# A nanobody against a GspF domain, residue by residue

A methionine sits on a helix at this binding site, with a leucine one turn away, an isoleucine on the next helix and several glutamates around it. The target is a type II secretion system GspF domain-containing protein from Lentisphaerota, and the binder is a nanobody (VHH).

Target sequence: MNLPDKQQRNARFWRKFLRLTRGRVPVLRTLEVVAGEENDAAFRAVISSIKEAMEQGTSMSQALRKYPSEFSASVIELVGMAEKSGAWDEILREIVDGLSEGTFE

Starting nanobody: EVQLVESGGGLVQPGGSLRLSCVGSGRTSSIIFMGWYRQAPGQEPEFLARIFRSGFIMYADSVKGRFTISRDLAKSTVYLQMDYLKPEDTAVYYCNALLGPDGAQAWGQGTQVTVSS

In silico complex, binder last:
Amino acid sequence: MNLPDKQQRNARFWRKFLRLTRGRVPVLRTLEVVAGEENDAAFRAVISSIKEAMEQGTSMSQALRKYPSEFSASVIELVGMAEKSGAWDEILREIVDGLSEGTFE
Amino acid sequence: EVQLVESGGGLVQPGGSLRLSCVGSGRTSSIIFMGWYRQAPGQEPEFLARIFRSGFIMYADSVKGRFTISRDLAKSTVYLQMDYLKPEDTAVYYCNALLGPDGAQAWGQGTQVTVSS
Repeated sequence: MNLPDKQQRNARFWRKFLRLTRGRVPVLRTLEVVAGEENDAAFRAVISSIKEAMEQGTSMSQALRKYPSEFSASVIELVGMAEKSGAWDEILREIVDGLSEGTFE
Repeated sequence: EVQLVESGGGLVQPGGSLRLSCVGSGRTSSIIFMGWYRQAPGQEPEFLARIFRSGFIMYADSVKGRFTISRDLAKSTVYLQMDYLKPEDTAVYYCNALLGPDGAQAWGQGTQVTVSS
């Protein structure tokens, strides 16, 4: 997968995540829905692994650290801030906008 | 790389006001947010405020209502307006920025603020 296709897939993932979070869908259900909609089998497995880690008590930011080729360190830091502050809508929007602008590439 | 330079520190009486500036230079397009910390001697750094590219702002509870963060995007500059200053606000004030994609942080050299009669 080349860089623009990977960037587009990552942007789609975070946009879906933001949309479901704004709809008050719990995070584990959100990951289940997004995994079910993902056509790329390798990325679907990554999403499923994150969900499984969180079911066992791992924070989302820590689960993401296992996949640095998929999630930049700065995106992971922002997820950690959302976890600590509760400002999920605002921070997820920063992630989505930043991906569109290339800030996390 | 991004370089941050603070200015505006000084001596001020209790109840007074001070405005700090932080100018960013270099690869400023990589900045995710800019913000302010402070550190008094012998203490851990304390988060004060940060402002994201979108204009979203976060404040520490300890300064909410007294400190205001703002910015000038054209100048890659953030400001910290500090009102109703107290002796316990005495510290070195540091500007910081989170950079993408590596999650690196840039820090300024700090500016001293002293609140004393």

Nothing here was measured: the structures were predicted, and every binding outcome was inferred from them. Numbering runs sequentially along each chain, not by an antibody scheme. All mutations were in the binder, made on the best design so far, called the parent sequence.

## CDR1 and CDR2 on the target helices

The first design, Ile32Leu/Phe52Tyr, was predicted to bind worse than the start. Ile32 in CDR1 and Phe52 in CDR2 had both rested on target Leu78. Their replacements lost that contact, although Leu32 kept target Thr103 and Phe104, and Tyr52 kept target Glu94. A few contacts formed elsewhere, but binder Pro101 lost its hydrogen bonds to target Ser74. The loops may have reseated less favorably, though neither mutation can be blamed alone.

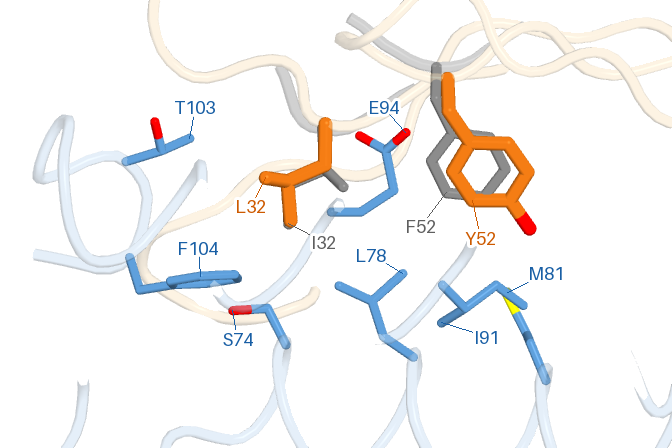
Ile32Leu/Phe52Tyr, with old side chains in gray, new ones in orange, and target residues including Leu78, Glu94 and Phe104 in blue. The close-ups each come from a single predicted structure, whose polar contacts are dashed; only those that persist from model to model count as bonds in the text.

Ser30Glu, in CDR1, lowered predicted affinity. The serine had grazed target Thr103, while the glutamate found no stable partner. Extra negative charge may be unwelcome near such an acidic site, but the contacts gave no clear cause.

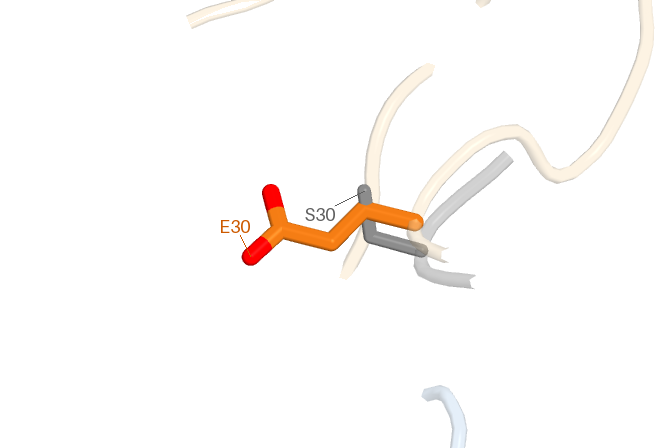
Ser30Glu, with no target residue near enough to be drawn.

With Met58Thr, predicted binding was much weaker. This CDR2 methionine had just reached target Ser85. Threonine made no lasting contact, and binder Phe52 came off target Leu78, so the longer side chain may have helped support the neighboring packing.

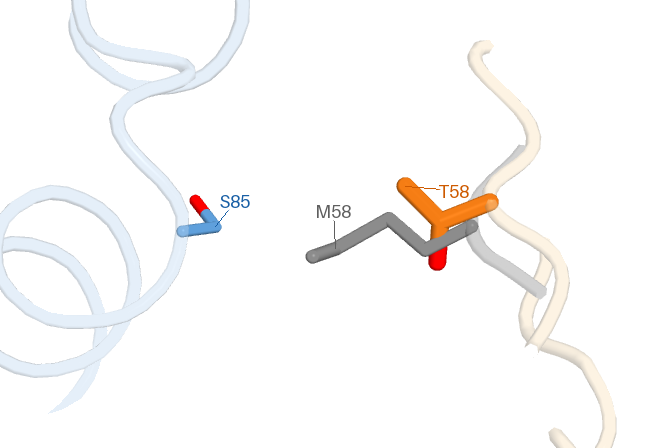
Met58Thr beside target Ser85.

Arg50Gln/Gly100Leu was predicted to bind far more weakly. Arg50 in CDR2 had lain against target Met81, and Gly100 in CDR3 had skimmed target Ser74 and Thr103. The variant could not be placed reliably on the target, so there were no new contacts to interpret or to separate the two mutations.

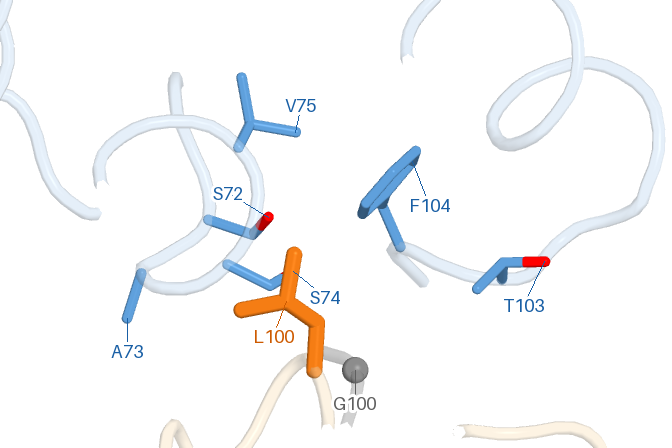
Gly100Leu, overlaid on the parent's pose, near target Ser74, Thr103 and Phe104.

Phe33Val raised predicted affinity and gave a new parent sequence. The smaller CDR1 side chain still met target Met81, while binder Phe52 gained target Met81 and Ile91, and binder Met58 settled against target Ser85. A plausible reading is that the bulky ring had held CDR2 away from the helices. Trimming one hydrophobic residue can let its neighbors pack more closely.

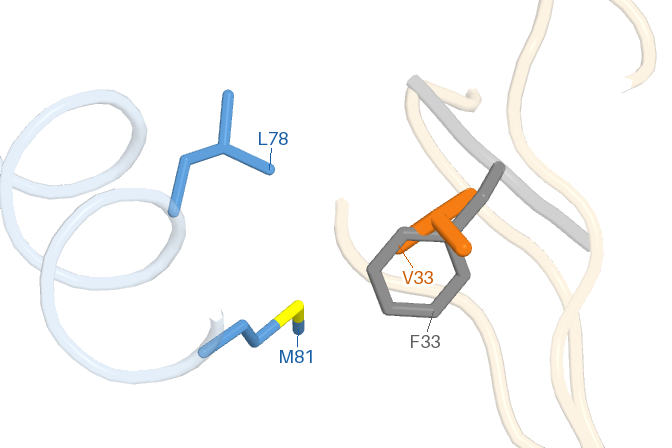
Phe33Val next to target Leu78 and Met81.

## CDR3 and the surface around target Ser74

Predicted affinity fell sharply with Met58Gln/Leu98Phe. Gln58 replaced packing against target Ser85 with a hydrogen bond. In CDR3, Leu98 had contacted target Glu77 and Leu78, but phenylalanine kept only Glu77. Binder Pro101 lost its backbone-to-backbone hydrogen bond with target Ser74, which bonded instead to the backbones of binder Leu99 and Gly103. The new bonds apparently did not make up for the rearrangement, and each mutation's share is unknown.

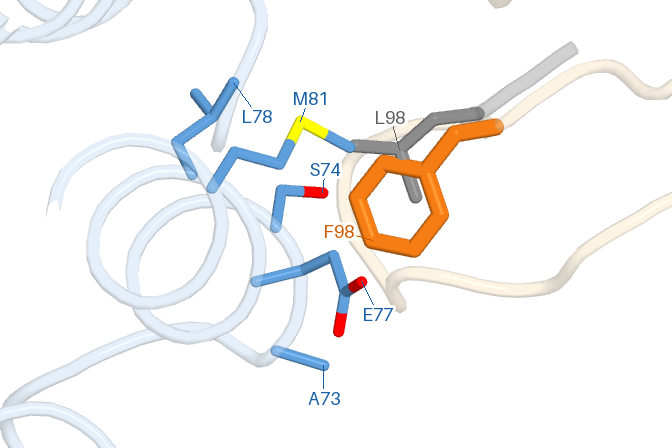
Leu98Phe with target Ser74, Glu77, Leu78 and Met81.

The Asp102Gly design was predicted to bind worse. Both residues only brushed target Ala73 and Ser74, and the contact that disappeared lay elsewhere, between binder Met58 and target Ser85. Glycine may have made CDR3 too flexible, but the local contacts did not explain the result.

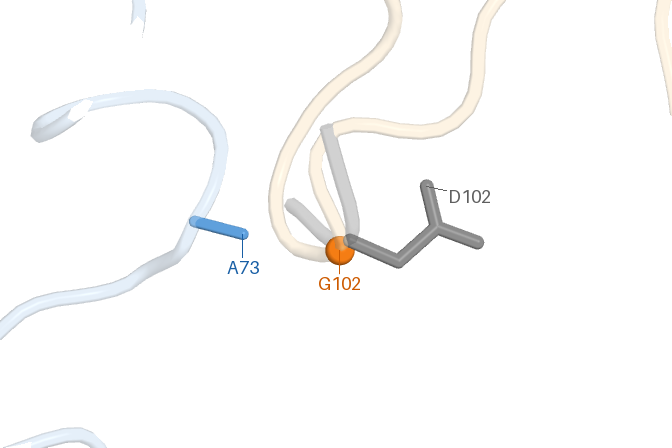
Asp102Gly near target Ala73.

Pro101Leu made predicted binding far weaker. The proline had hydrogen-bonded through its backbone to target Ser74 and leaned on target Phe104 and Glu105. Leucine traded all this for a backbone bond to target Ser72 and contacts with the target's Val75, Ile95, Gly98 and Leu99. Proline restricts the backbone, and it probably held the loop in a shape worth more than the new hydrophobic contacts.

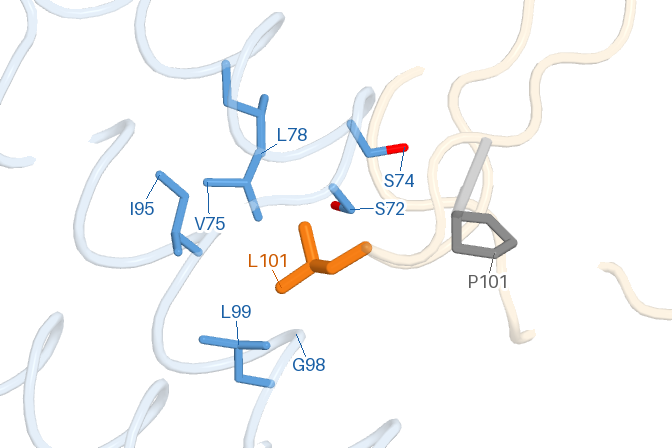
Pro101Leu among target Ser72, Ser74, Val75, Ile95 and Leu99.

For Gly100Lys, predicted affinity was lower. Glycine had made only glancing contact with target Ser74 and Thr103. Lysine lay against that threonine, while binder Ile32 lost its hold on it. Confining a long, charged side chain without a salt bridge may have cost more than the contact returned.

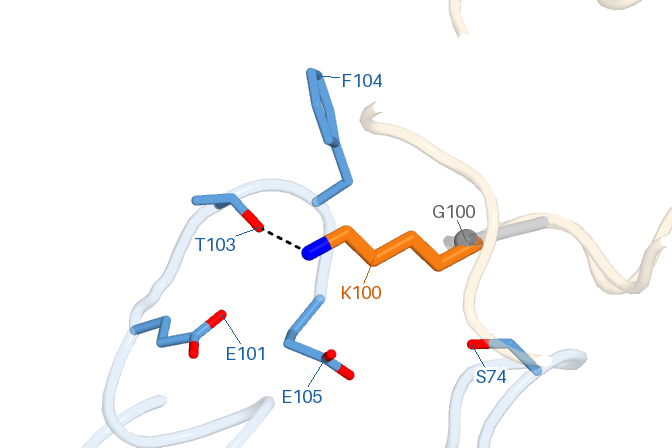
Gly100Lys with target Ser74, Glu101, Thr103 and Phe104.

Gly100Arg was also predicted to bind more weakly than the parent sequence. Arginine contacted target Thr103 and hydrogen-bonded to its backbone, and binder Ile32 again came away from that residue. Even with a polar partner, a long basic side chain seemed a poor fit here.

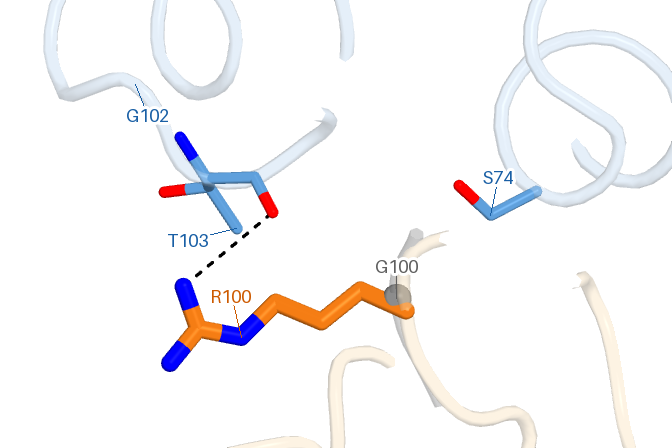
Gly100Arg with target Ser74, Gly102 and Thr103.

Leu98Tyr weakened predicted binding. Tyrosine kept target Glu77 but exchanged target Leu78 for Met81, and binder Ile32 lost target Thr103. Both aromatic residues tried at position 98 gave up target Leu78, which suggests that leucine's branched shape suited this spot better than a flat ring.

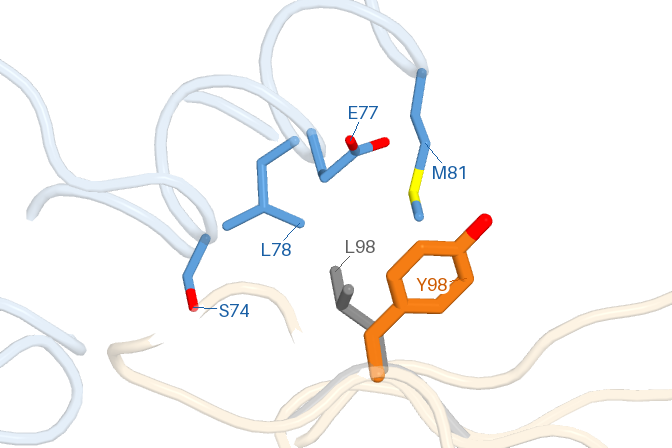
Leu98Tyr against target Glu77, Leu78 and Met81.

Ser30Arg/Gly103Ala was predicted to bind more tightly, and both mutations entered the parent sequence. Ser30 by then had no consistent target contact, and arginine only grazed target Thr103. In CDR3, Ala103 turned glycine's faint contact with target Ala73 and Ser74 into firm packing, while binder Met58 gained target Ile91. The methyl group may have filled a small gap, and the positive charge may have suited the acidic surface, but neither mutation was tested alone.

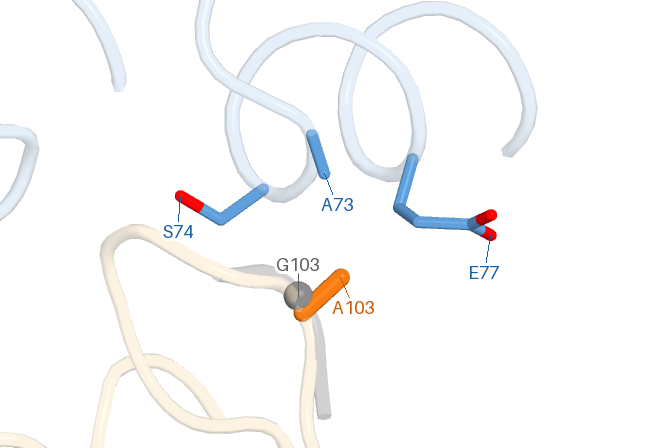
Gly103Ala beside target Ala73, Ser74 and Glu77.

With Ala103Ile, predicted affinity fell steeply. Isoleucine met the same target residues as alanine, Ala73 and Ser74, so a change of partners did not explain the loss. Most likely the larger, beta-branched side chain crowded the helix or strained the loop.

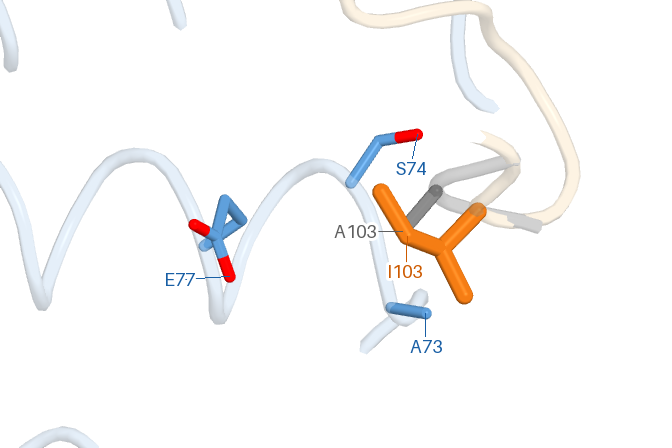
Ala103Ile beside target Ala73, Ser74 and Glu77.

Gly100Ala was predicted to bind better and was carried forward. Where glycine had hardly touched the surface, alanine nestled against target Thr103 and Phe104. Binder Ile32 lost target Thr103, just as it had with lysine and arginine, so that loss alone cannot explain their results. The likelier difference was that a compact, uncharged methyl group fitted against target Phe104, a contact neither long side chain made.

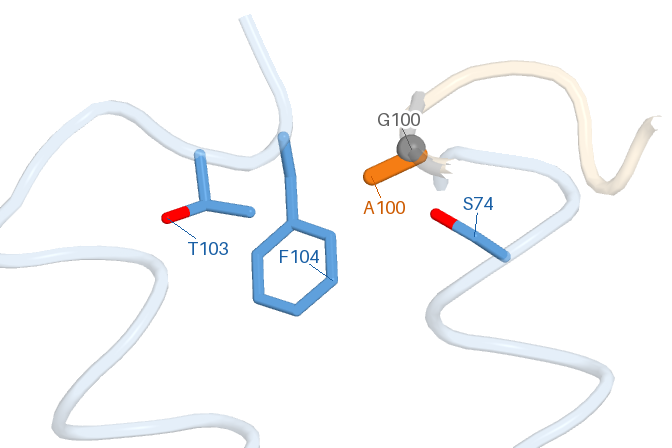
Gly100Ala with target Ser74, Thr103 and Phe104.

## CDR2 and the target's glutamate-rich helix

Arg53Ile left predicted affinity about the same, and the parent sequence kept arginine. In the starting design, Arg53 had formed a salt bridge with target Glu101, but by this stage it only skirted target Glu94, Glu101 and Thr103. Isoleucine retained a light touch on target Glu94, so there was probably little left to lose.

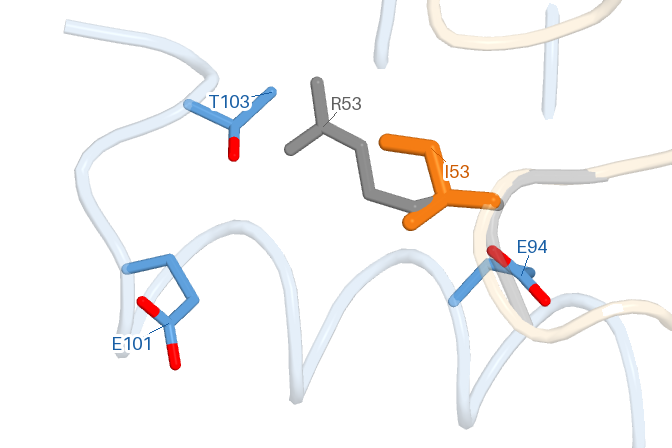
Arg53Ile near target Glu94, Glu101 and Thr103.

Predicted binding was far weaker for Val33Glu/Phe56Leu. In the parent, Val33 lightly touched target Leu78, and Phe56 in CDR2 covered target Ala87 and Glu90. The variant gave no trustworthy binding geometry. Placing a carboxylate by the hydrophobic patch and removing an aromatic ring could each have hurt, but their effects cannot be separated.

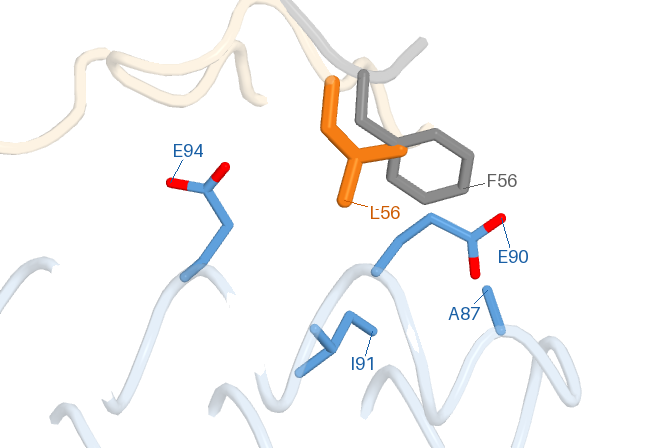
Phe56Leu with target Ala87, Glu90, Ile91 and Glu94.

## The whole interface

The best design was Ser30Arg/Phe33Val/Gly100Ala/Gly103Ala. It was predicted to bind far better than the starting nanobody, and its interface was modelled with confidence.

Final nanobody: EVQLVESGGGLVQPGGSLRLSCVGSGRTSRIIVMGWYRQAPGQEPEFLARIFRSGFIMYADSVKGRFTISRDLAKSTVYLQMDYLKPEDTAVYYCNALLAPDAAQAWGQGTQVTVSS

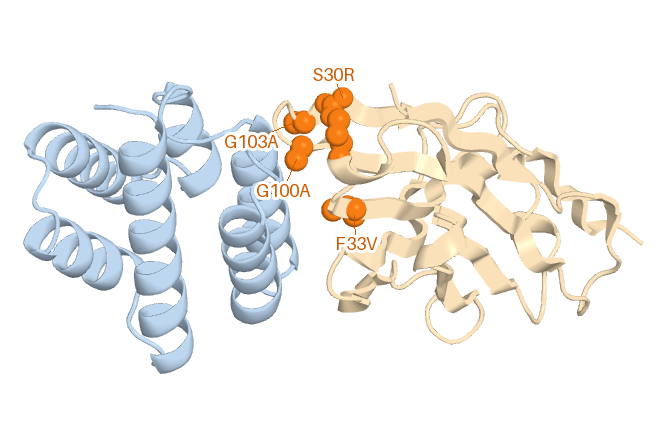
The final complex, with the target in pale blue, the binder in pale orange, and the side chains that differ from the start as orange spheres.

The predictions favor a binder that covers the target's Leu78, Met81 and Ile91 with well-fitted nonpolar surface. Binder Phe52 reached all three, helped by Ile32 and the long side chain of Arg50, while position 33 did better with a small hydrophobic valine than with phenylalanine. Around that patch, binder Ser54 hydrogen-bonded to target Glu94, binder Phe56 lay on target Ala87 and Glu90, and binder Met58 reached target Ser85. Position 53 tolerated losing its charge.

In CDR3, the predictions favor proline at 101 with its backbone bonded to target Ala73 and Ser74, alanines at 100 and 103, leucine at 98, and aspartate over glycine at 102. They disfavor long side chains at 100, isoleucine at 103, aromatic rings at 98, threonine at 58 and glutamate at 30. Where this loop lies close to the target, a methyl group appears to be about as much as it can usefully add.